Researcher: The target is an HTH arsR-type domain-containing protein from Spirochaetota, with this sequence: MDTIDMTADAGLKSRIREIKNRFTQVRCNEVQQLLNTMANPVRFHILCALRVQPFTVTELVEISEANISNVSQQLKMMWMAGYLAKEKKGKQAYYRLASDRIDRIVGFLEDLFPENRQEECGCED

The starting minibinder is: PGHSPESLERLAVLWQEVEKKDRANDRAAARLERVMKRKGASRAEKDEAVEALDDAADDFGDGGWKPFKRELNR

Predicted starting complex, target first:
Amino acid sequence: MDTIDMTADAGLKSRIREIKNRFTQVRCNEVQQLLNTMANPVRFHILCALRVQPFTVTELVEISEANISNVSQQLKMMWMAGYLAKEKKGKQAYYRLASDRIDRIVGFLEDLFPENRQEECGCED
Amino acid sequence: PGHSPESLERLAVLWQEVEKKDRANDRAAARLERVMKRKGASRAEKDEAVEALDDAADDFGDGGWKPFKRELNR
């Protein structure tokens, strides 16, 4: 005769498989890479700027207020991660966002932490 | 896991190219920084330094990183 405990085991096995499919090793690594790419103030600032429009390297230096070597390194890292593309217009190269995922998460973070910046700068005197 | 011994040797050579082009990119960024700070630097000199940085970044990507990643992903 059948045992009724097999139904509970089947349900648990189904839930376990669903969780494993949802959190595959590949997916976890990709999410971690995305978060690591954003975990830098200069990179995050550049990503925010590029949501508005493409910019040249010198424009990104001006926007981020970081030095050229720093901005160049951050652009390289973001390009290696697949989040940026370059377009050439005449003699100038422009950077733009090339990832729907990075665009969405940066937008989400901006919504969670609205810009209200003048009061924060008052502490520097 | 593993790559064949031949693939590991190709990866090592390709990584050396990545590092070489990375250093060239860094030098181009440093050059642009010096040109932008120098009094009397012409617009042509500044534009040339920006173009050199853009070209070094492209060479790092197309000549270094992409070939390395292609071999790594076999």

Modeller: All structures and effects on binding here come from a prediction model and are not measured.

Researcher: What happens in the first round, with L to Y at position 32 of the binder?

Modeller: Predicted binding is greatly reduced. L32, in the binder's first helix, rests against the target's I68, an ordinary pairing of aliphatic side chains. With tyrosine, no reliable arrangement of the complex emerges, so I can only infer that a rigid ring with a polar tip fits this spot badly. The starting design remains the template, the design each replacement is made on and compared with.

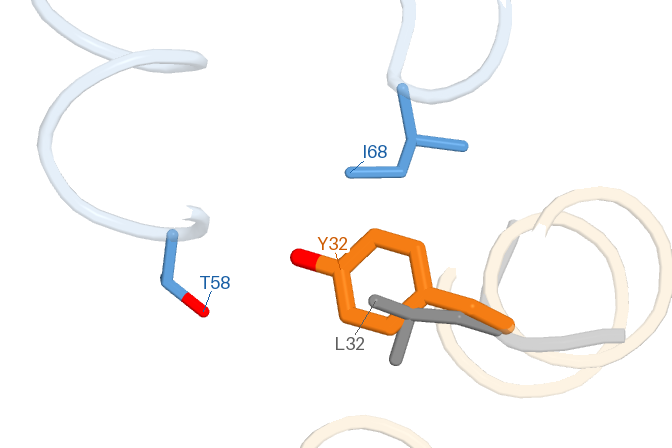
L to Y at binder position 32 beside T58 and I68, with the old side chain gray, the new one orange and target residues blue. Here and below, any dashes link polar atoms that lie close in one sampled model; some don't hold up in repeat predictions, and the text doesn't count them.

Researcher: And E to R at position 33, next door?

Modeller: That is predicted to be very harmful. The binder's E33 lies against the target's I68 and hydrogen-bonds to S69. Arginine reverses the charge and lengthens the side chain, and either could be the trouble. The placement of the binder becomes too uncertain to say what R33 touches. E33 stays.

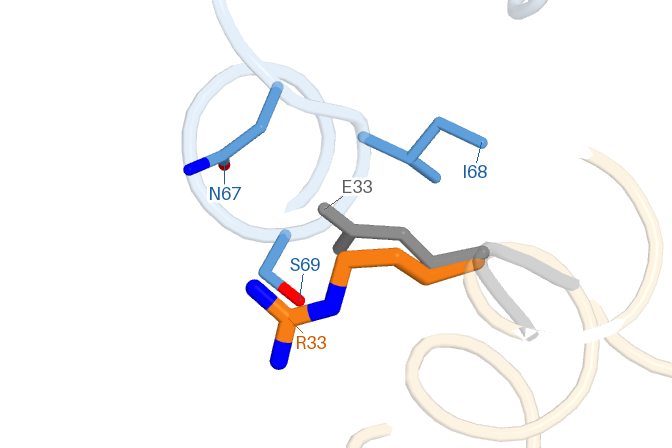
E to R at position 33, laid onto the earlier design's pose, with the target's N67, I68 and S69.

Researcher: What about V to E at position 50, in the second helix?

Modeller: Predicted binding is improved. V50 only grazes the target's V57 and T58, whereas glutamate reaches far enough to lie against both and hydrogen-bonds to T58. The gain plausibly comes from that extra reach and from a carboxylate that can pair with a threonine hydroxyl, which valine cannot do. E50 enters the template.

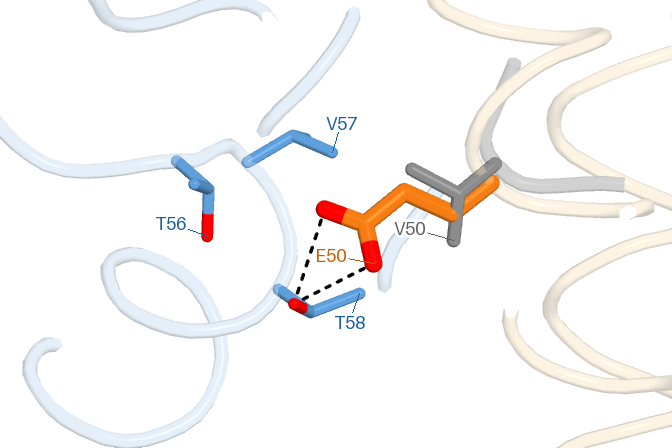
V to E at position 50, with the target's T56, V57 and T58.

Researcher: How does A to L at position 29 fare?

Modeller: It is predicted to weaken binding sharply. A29, in the first helix, makes only faint contact with the target's I68, S69 and S72, and leucine presses against them all. Farther along that helix, though, E33 loses its contact with the target's N67 and its hydrogen bond to S69, and M36 comes away from I68. The larger side chain seems to act as a wedge where alanine lets the helices sit close. We keep A29.

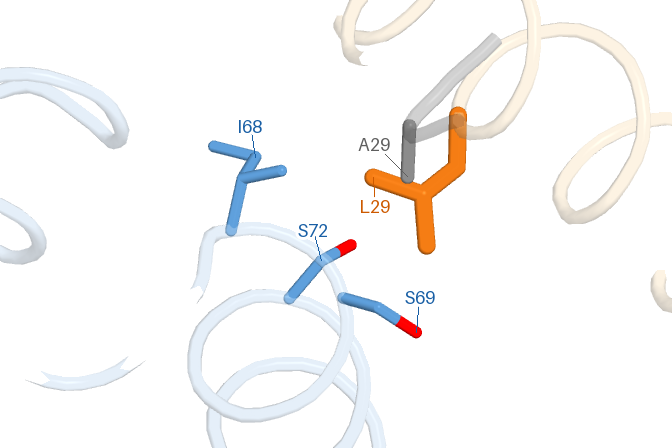
A to L at position 29, with the target's I68, S69 and S72.

Researcher: One turn earlier in that helix, what does N to E at position 25 do?

Modeller: It is predicted to be helpful. N25 hardly reaches the target's S72 and K76. E25 hydrogen-bonds to S72, lies along K76 and forms a salt bridge with it. Meanwhile the binder's D26 and E33 lose their hydrogen bonds to Q73 and S69, and E50 slips off V57. Pairing another acid with the positive K76 apparently outweighs those losses. The template now carries E25 and E50.

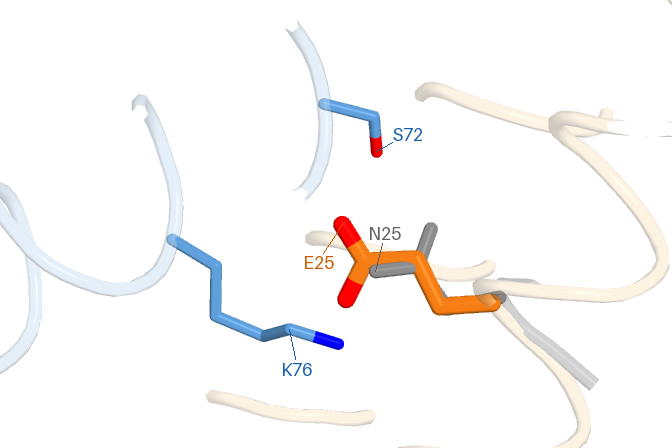
N to E at position 25, with the target's S72 and K76.

Researcher: What comes of D to P at position 22?

Modeller: Predicted binding drops a long way. D22, also in the first helix, has its own salt bridge to the target's K76. Proline merely brushes that lysine, and E25 stops lying along it, though L32 gains a contact with the target's T58. Proline both removes the charge and lacks the backbone NH a helix uses, so this round cannot separate the lost bridge from a disturbed helix. D22 is retained.

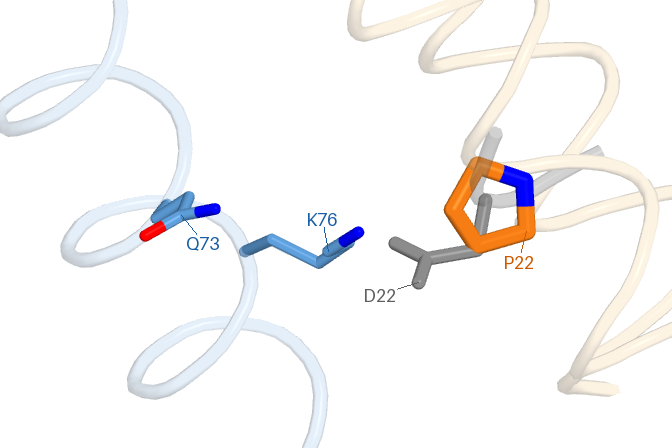
D to P at position 22, with the target's Q73 and K76.

Researcher: Suppose the side chain goes altogether, with E to G at position 33?

Modeller: Predicted binding is essentially unchanged. In this template E33 has already lost its hydrogen bond to the target's S69 and just leans on I68, which glycine scarcely touches. That contact seems to be worth little, suggesting that the earlier trouble with arginine comes from what it adds. With nothing gained, the template keeps E33.

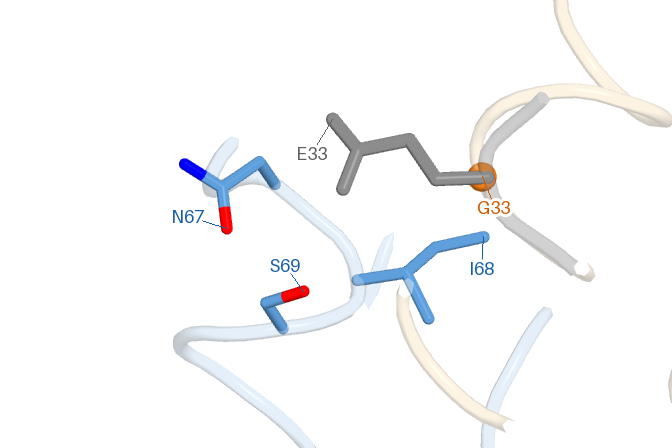
E to G at position 33, with the target's N67, I68 and S69.

Researcher: Over in the second helix, what about F to I at position 60?

Modeller: That is predicted to weaken binding severely. The ring of F60 sits against the target's K76, W79 and M80, where a lysine's hydrocarbon stem, an indole and a methionine offer a largely nonpolar surface. With isoleucine there is no dependable docked structure. A shorter, beta-branched side chain probably cannot cover that surface as a flat ring does. F60 stays.

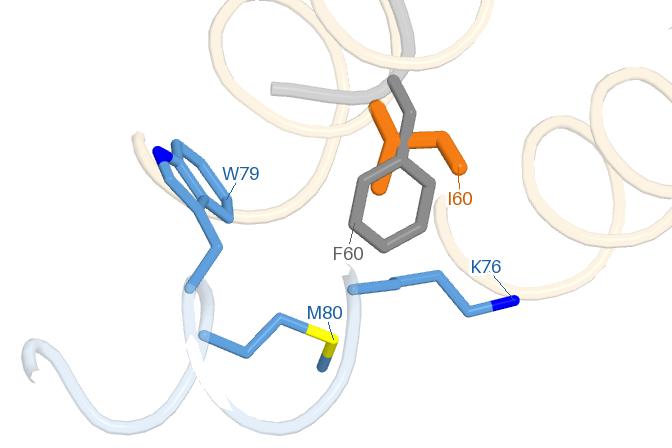
F to I at position 60, with the target's K76, W79 and M80.

Researcher: And E to K at position 33?

Modeller: Predicted binding is reduced. Lysine leans on the target's I68 just as glutamate does, so the contacts don't explain it. Since glycine is tolerated while lysine and arginine both do harm, my inference is that a long, positively charged side chain is unwelcome here. The template is left alone.

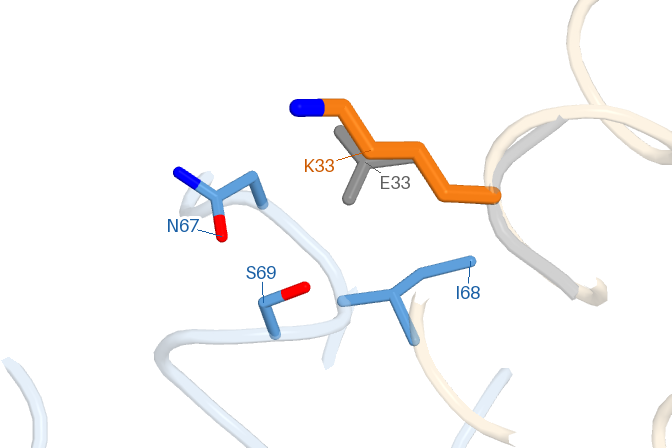
E to K at position 33, with the target's N67, I68 and S69.

Researcher: How does F to L at position 60 turn out?

Modeller: It is predicted to be very harmful. Leucine is hydrophobic and suits a helix better than isoleucine, yet the binder again finds no convincing position once F60's contacts with the target's K76, W79 and M80 are disturbed. Beta-branching therefore can't be the whole story, and the ring's size or shape probably matters. We keep F60.

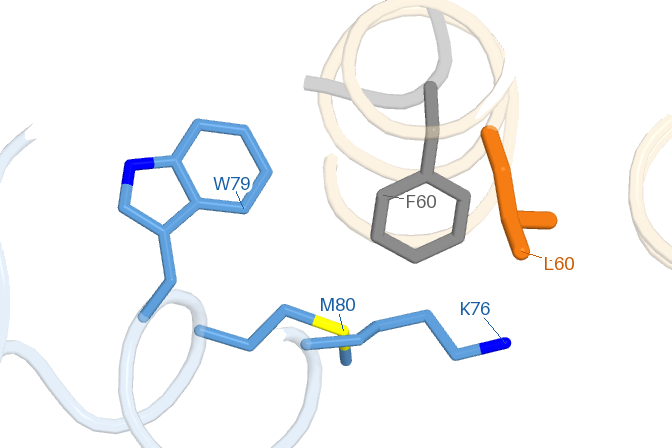
F to L at position 60, with the target's K76, W79 and M80.

Researcher: What is the effect of A to Y at position 57?

Modeller: Predicted binding is much reduced. A57, in the second helix, lightly touches the target's K86 and Y95. Tyrosine lies against both and extends to K76 and W79, so the contacts alone don't account for the loss. It may crowd the surface that F60 uses. As at position 29, touching more of the target need not help, and the alanine stays.

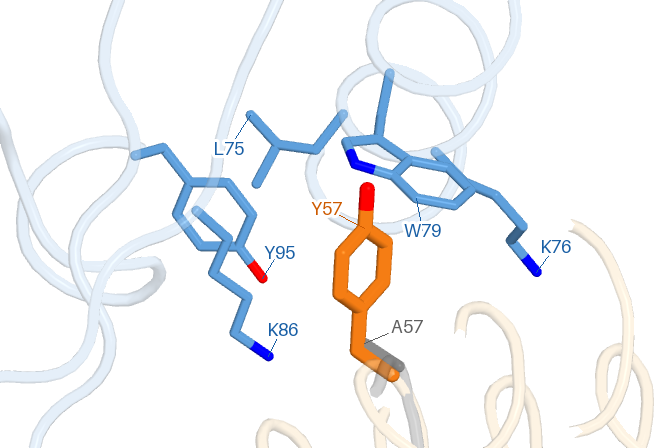
A to Y at position 57, with the target's L75, K76, W79, K86 and Y95.

Researcher: What about F to E at position 60?

Modeller: This is predicted to weaken binding greatly, and the modelled complex is too uncertain to read contacts from. Glutamate could in principle pair with the target's K76, but it would put a charge where F60 covers W79 and M80, and it has no ring to lay on them. F60 remains.

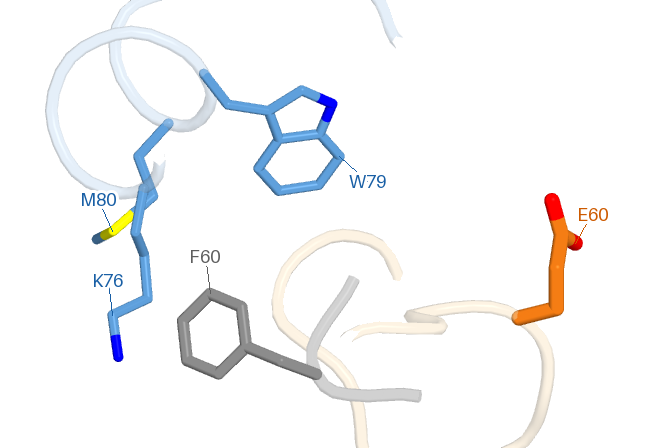
F to E at position 60, laid onto the earlier design's pose, with the target's K76, W79 and M80.

Researcher: And L to M at position 32?

Modeller: That is predicted to be harmless, with no real gain. Methionine rests on the target's I68 as leucine does, while the binder's E50 trades its packing against T58 for a hydrogen bond to that residue's backbone. Set beside tyrosine, this suggests the site accepts a nonpolar side chain of about leucine's size. The template keeps L32.

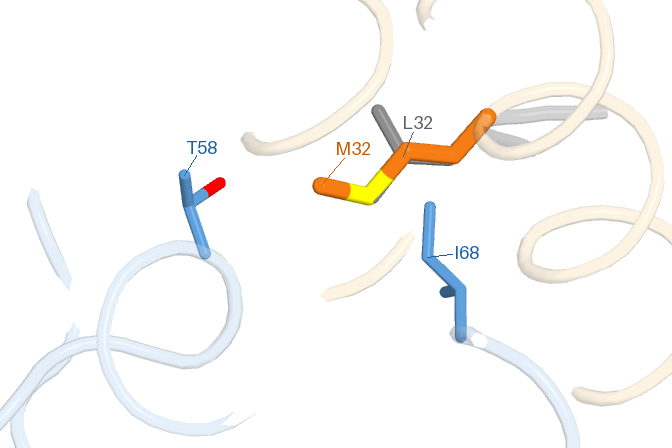
L to M at position 32, with the target's T58 and I68.

Researcher: What happens with E to K at position 25?

Modeller: Predicted binding falls steeply. Lysine still hydrogen-bonds to the target's S72 and lies along K76, but the salt bridge is gone and like charges now sit together. Because the other contacts survive, charge is the likeliest explanation, which also fits glutamate's advantage over neutral asparagine. E25 stays.

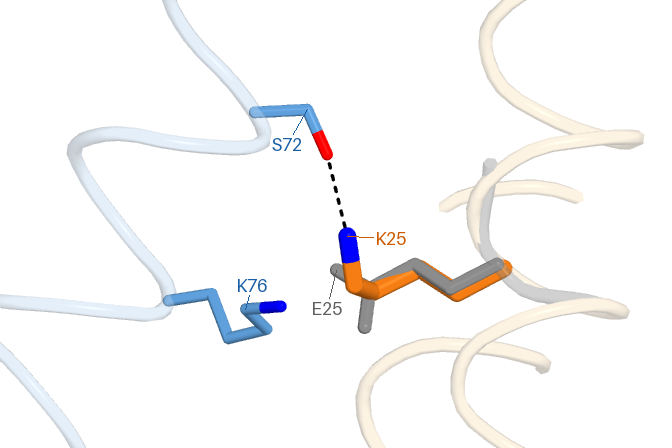
E to K at position 25, with the target's S72 and K76.

Researcher: What does D to F at position 58 do?

Modeller: It is predicted to strengthen binding. D58, in the second helix, forms a salt bridge with the target's K86. Phenylalanine gives that up and spreads across K86, E87, K88 and A93 on the target's strands. The binder's E33 also regains its hydrogen bond to S69, while E25 loses the one to S72. Charged residues such as lysine have nonpolar stems, and covering them may be worth more here than an exposed salt bridge. F58 joins the template.

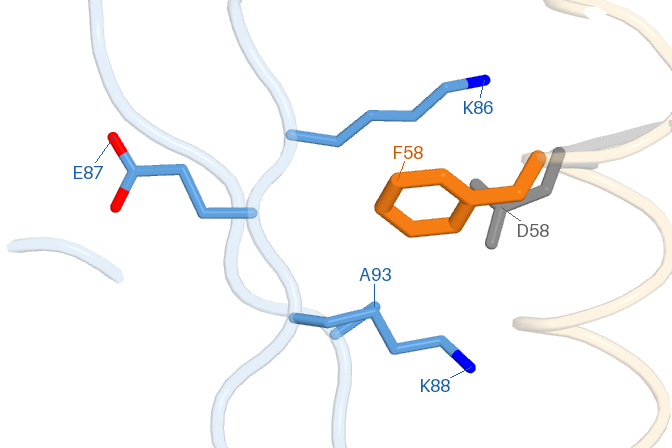
D to F at position 58, with the target's K86, E87, K88 and A93.

Researcher: Then how about F to M at position 58?

Modeller: Predicted binding is about the same. Of the target residues under the ring, methionine keeps only K86. Elsewhere, the binder's D26 hydrogen-bonds to the target's Q73, E50 hydrogen-bonds to Q92, and D54 settles against Q92, which may compensate. A ring seems optional here, and nonpolar contact with K86 is what both side chains share. F58 stays in the template.

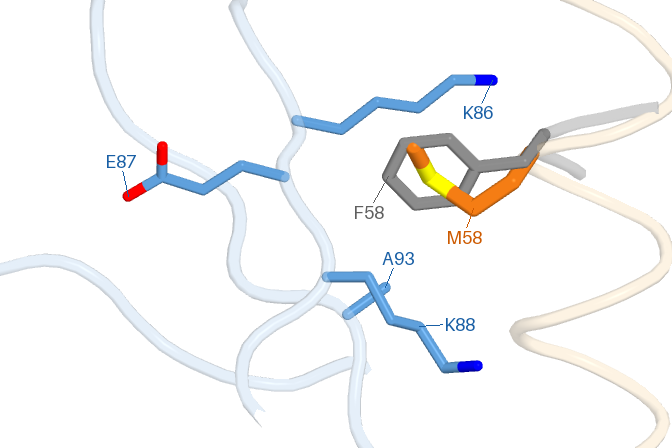
F to M at position 58, with the target's K86, E87, K88 and A93.

Researcher: And F to W at position 60?

Modeller: Predicted binding is reduced, though less drastically than with isoleucine, leucine or glutamate. Tryptophan still covers the target's K76, W79 and M80, but the first helix's contacts change. D26 loses its salt bridge to K76, E25 no longer lies along that lysine, and E33 loses its hydrogen bond to S69. New hydrogen bonds from E25 to S72 and from E33 to the backbone of I68 don't make up the difference. A ring appears to suit the site, but the larger one may upset the arrangement around K76. F60 is kept.

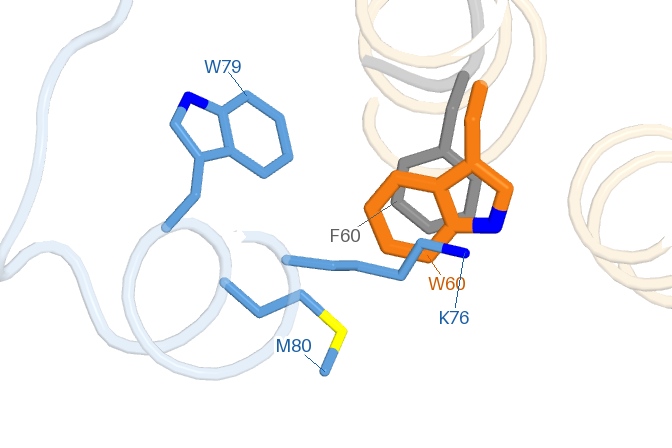
F to W at position 60, with the target's K76, W79 and M80.

Researcher: Where does that leave the design?

Modeller: The best design carries N to E at position 25, V to E at position 50 and D to F at position 58. Its predicted binding is greatly improved over the start, and its interface is modelled with confidence. The sequence is: PGHSPESLERLAVLWQEVEKKDRAEDRAAARLERVMKRKGASRAEKDEAEEALDDAAFDFGDGGWKPFKRELNR

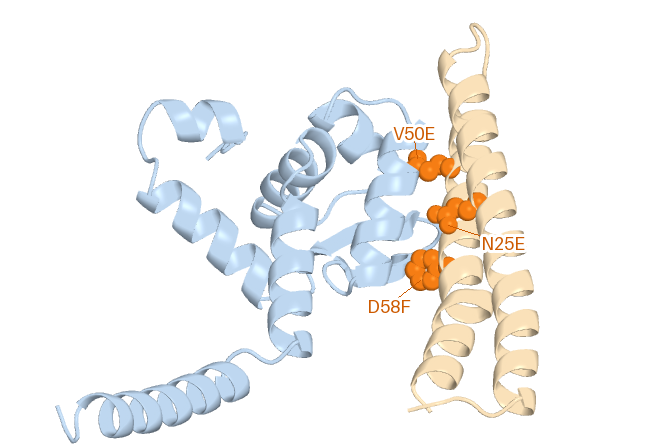
The whole final complex, with the target pale blue, the binder pale orange and the side chains that differ from the start as orange spheres.

Researcher: So what does this target want from a binder?

Modeller: The predictions favor acidic side chains around the target's K76, supplied by the binder's D22, E25 and D26, and phenylalanine at position 60 over K76, W79 and M80. The binder's W65 and K66 also lie on W79, and its D55 pairs with K88, though none of those is varied here. The predictions further favor leucine or methionine at position 32 against the target's I68, glutamate at 50 to hydrogen-bond with T58, and phenylalanine or methionine at 58 against K86.

They argue against bulk in place of the alanines at binder positions 29 and 57, positive charge at 25 or 33, proline at 22 and tyrosine at 32. At position 60, aliphatic, acidic and larger aromatic side chains are all predicted to bind less well than phenylalanine.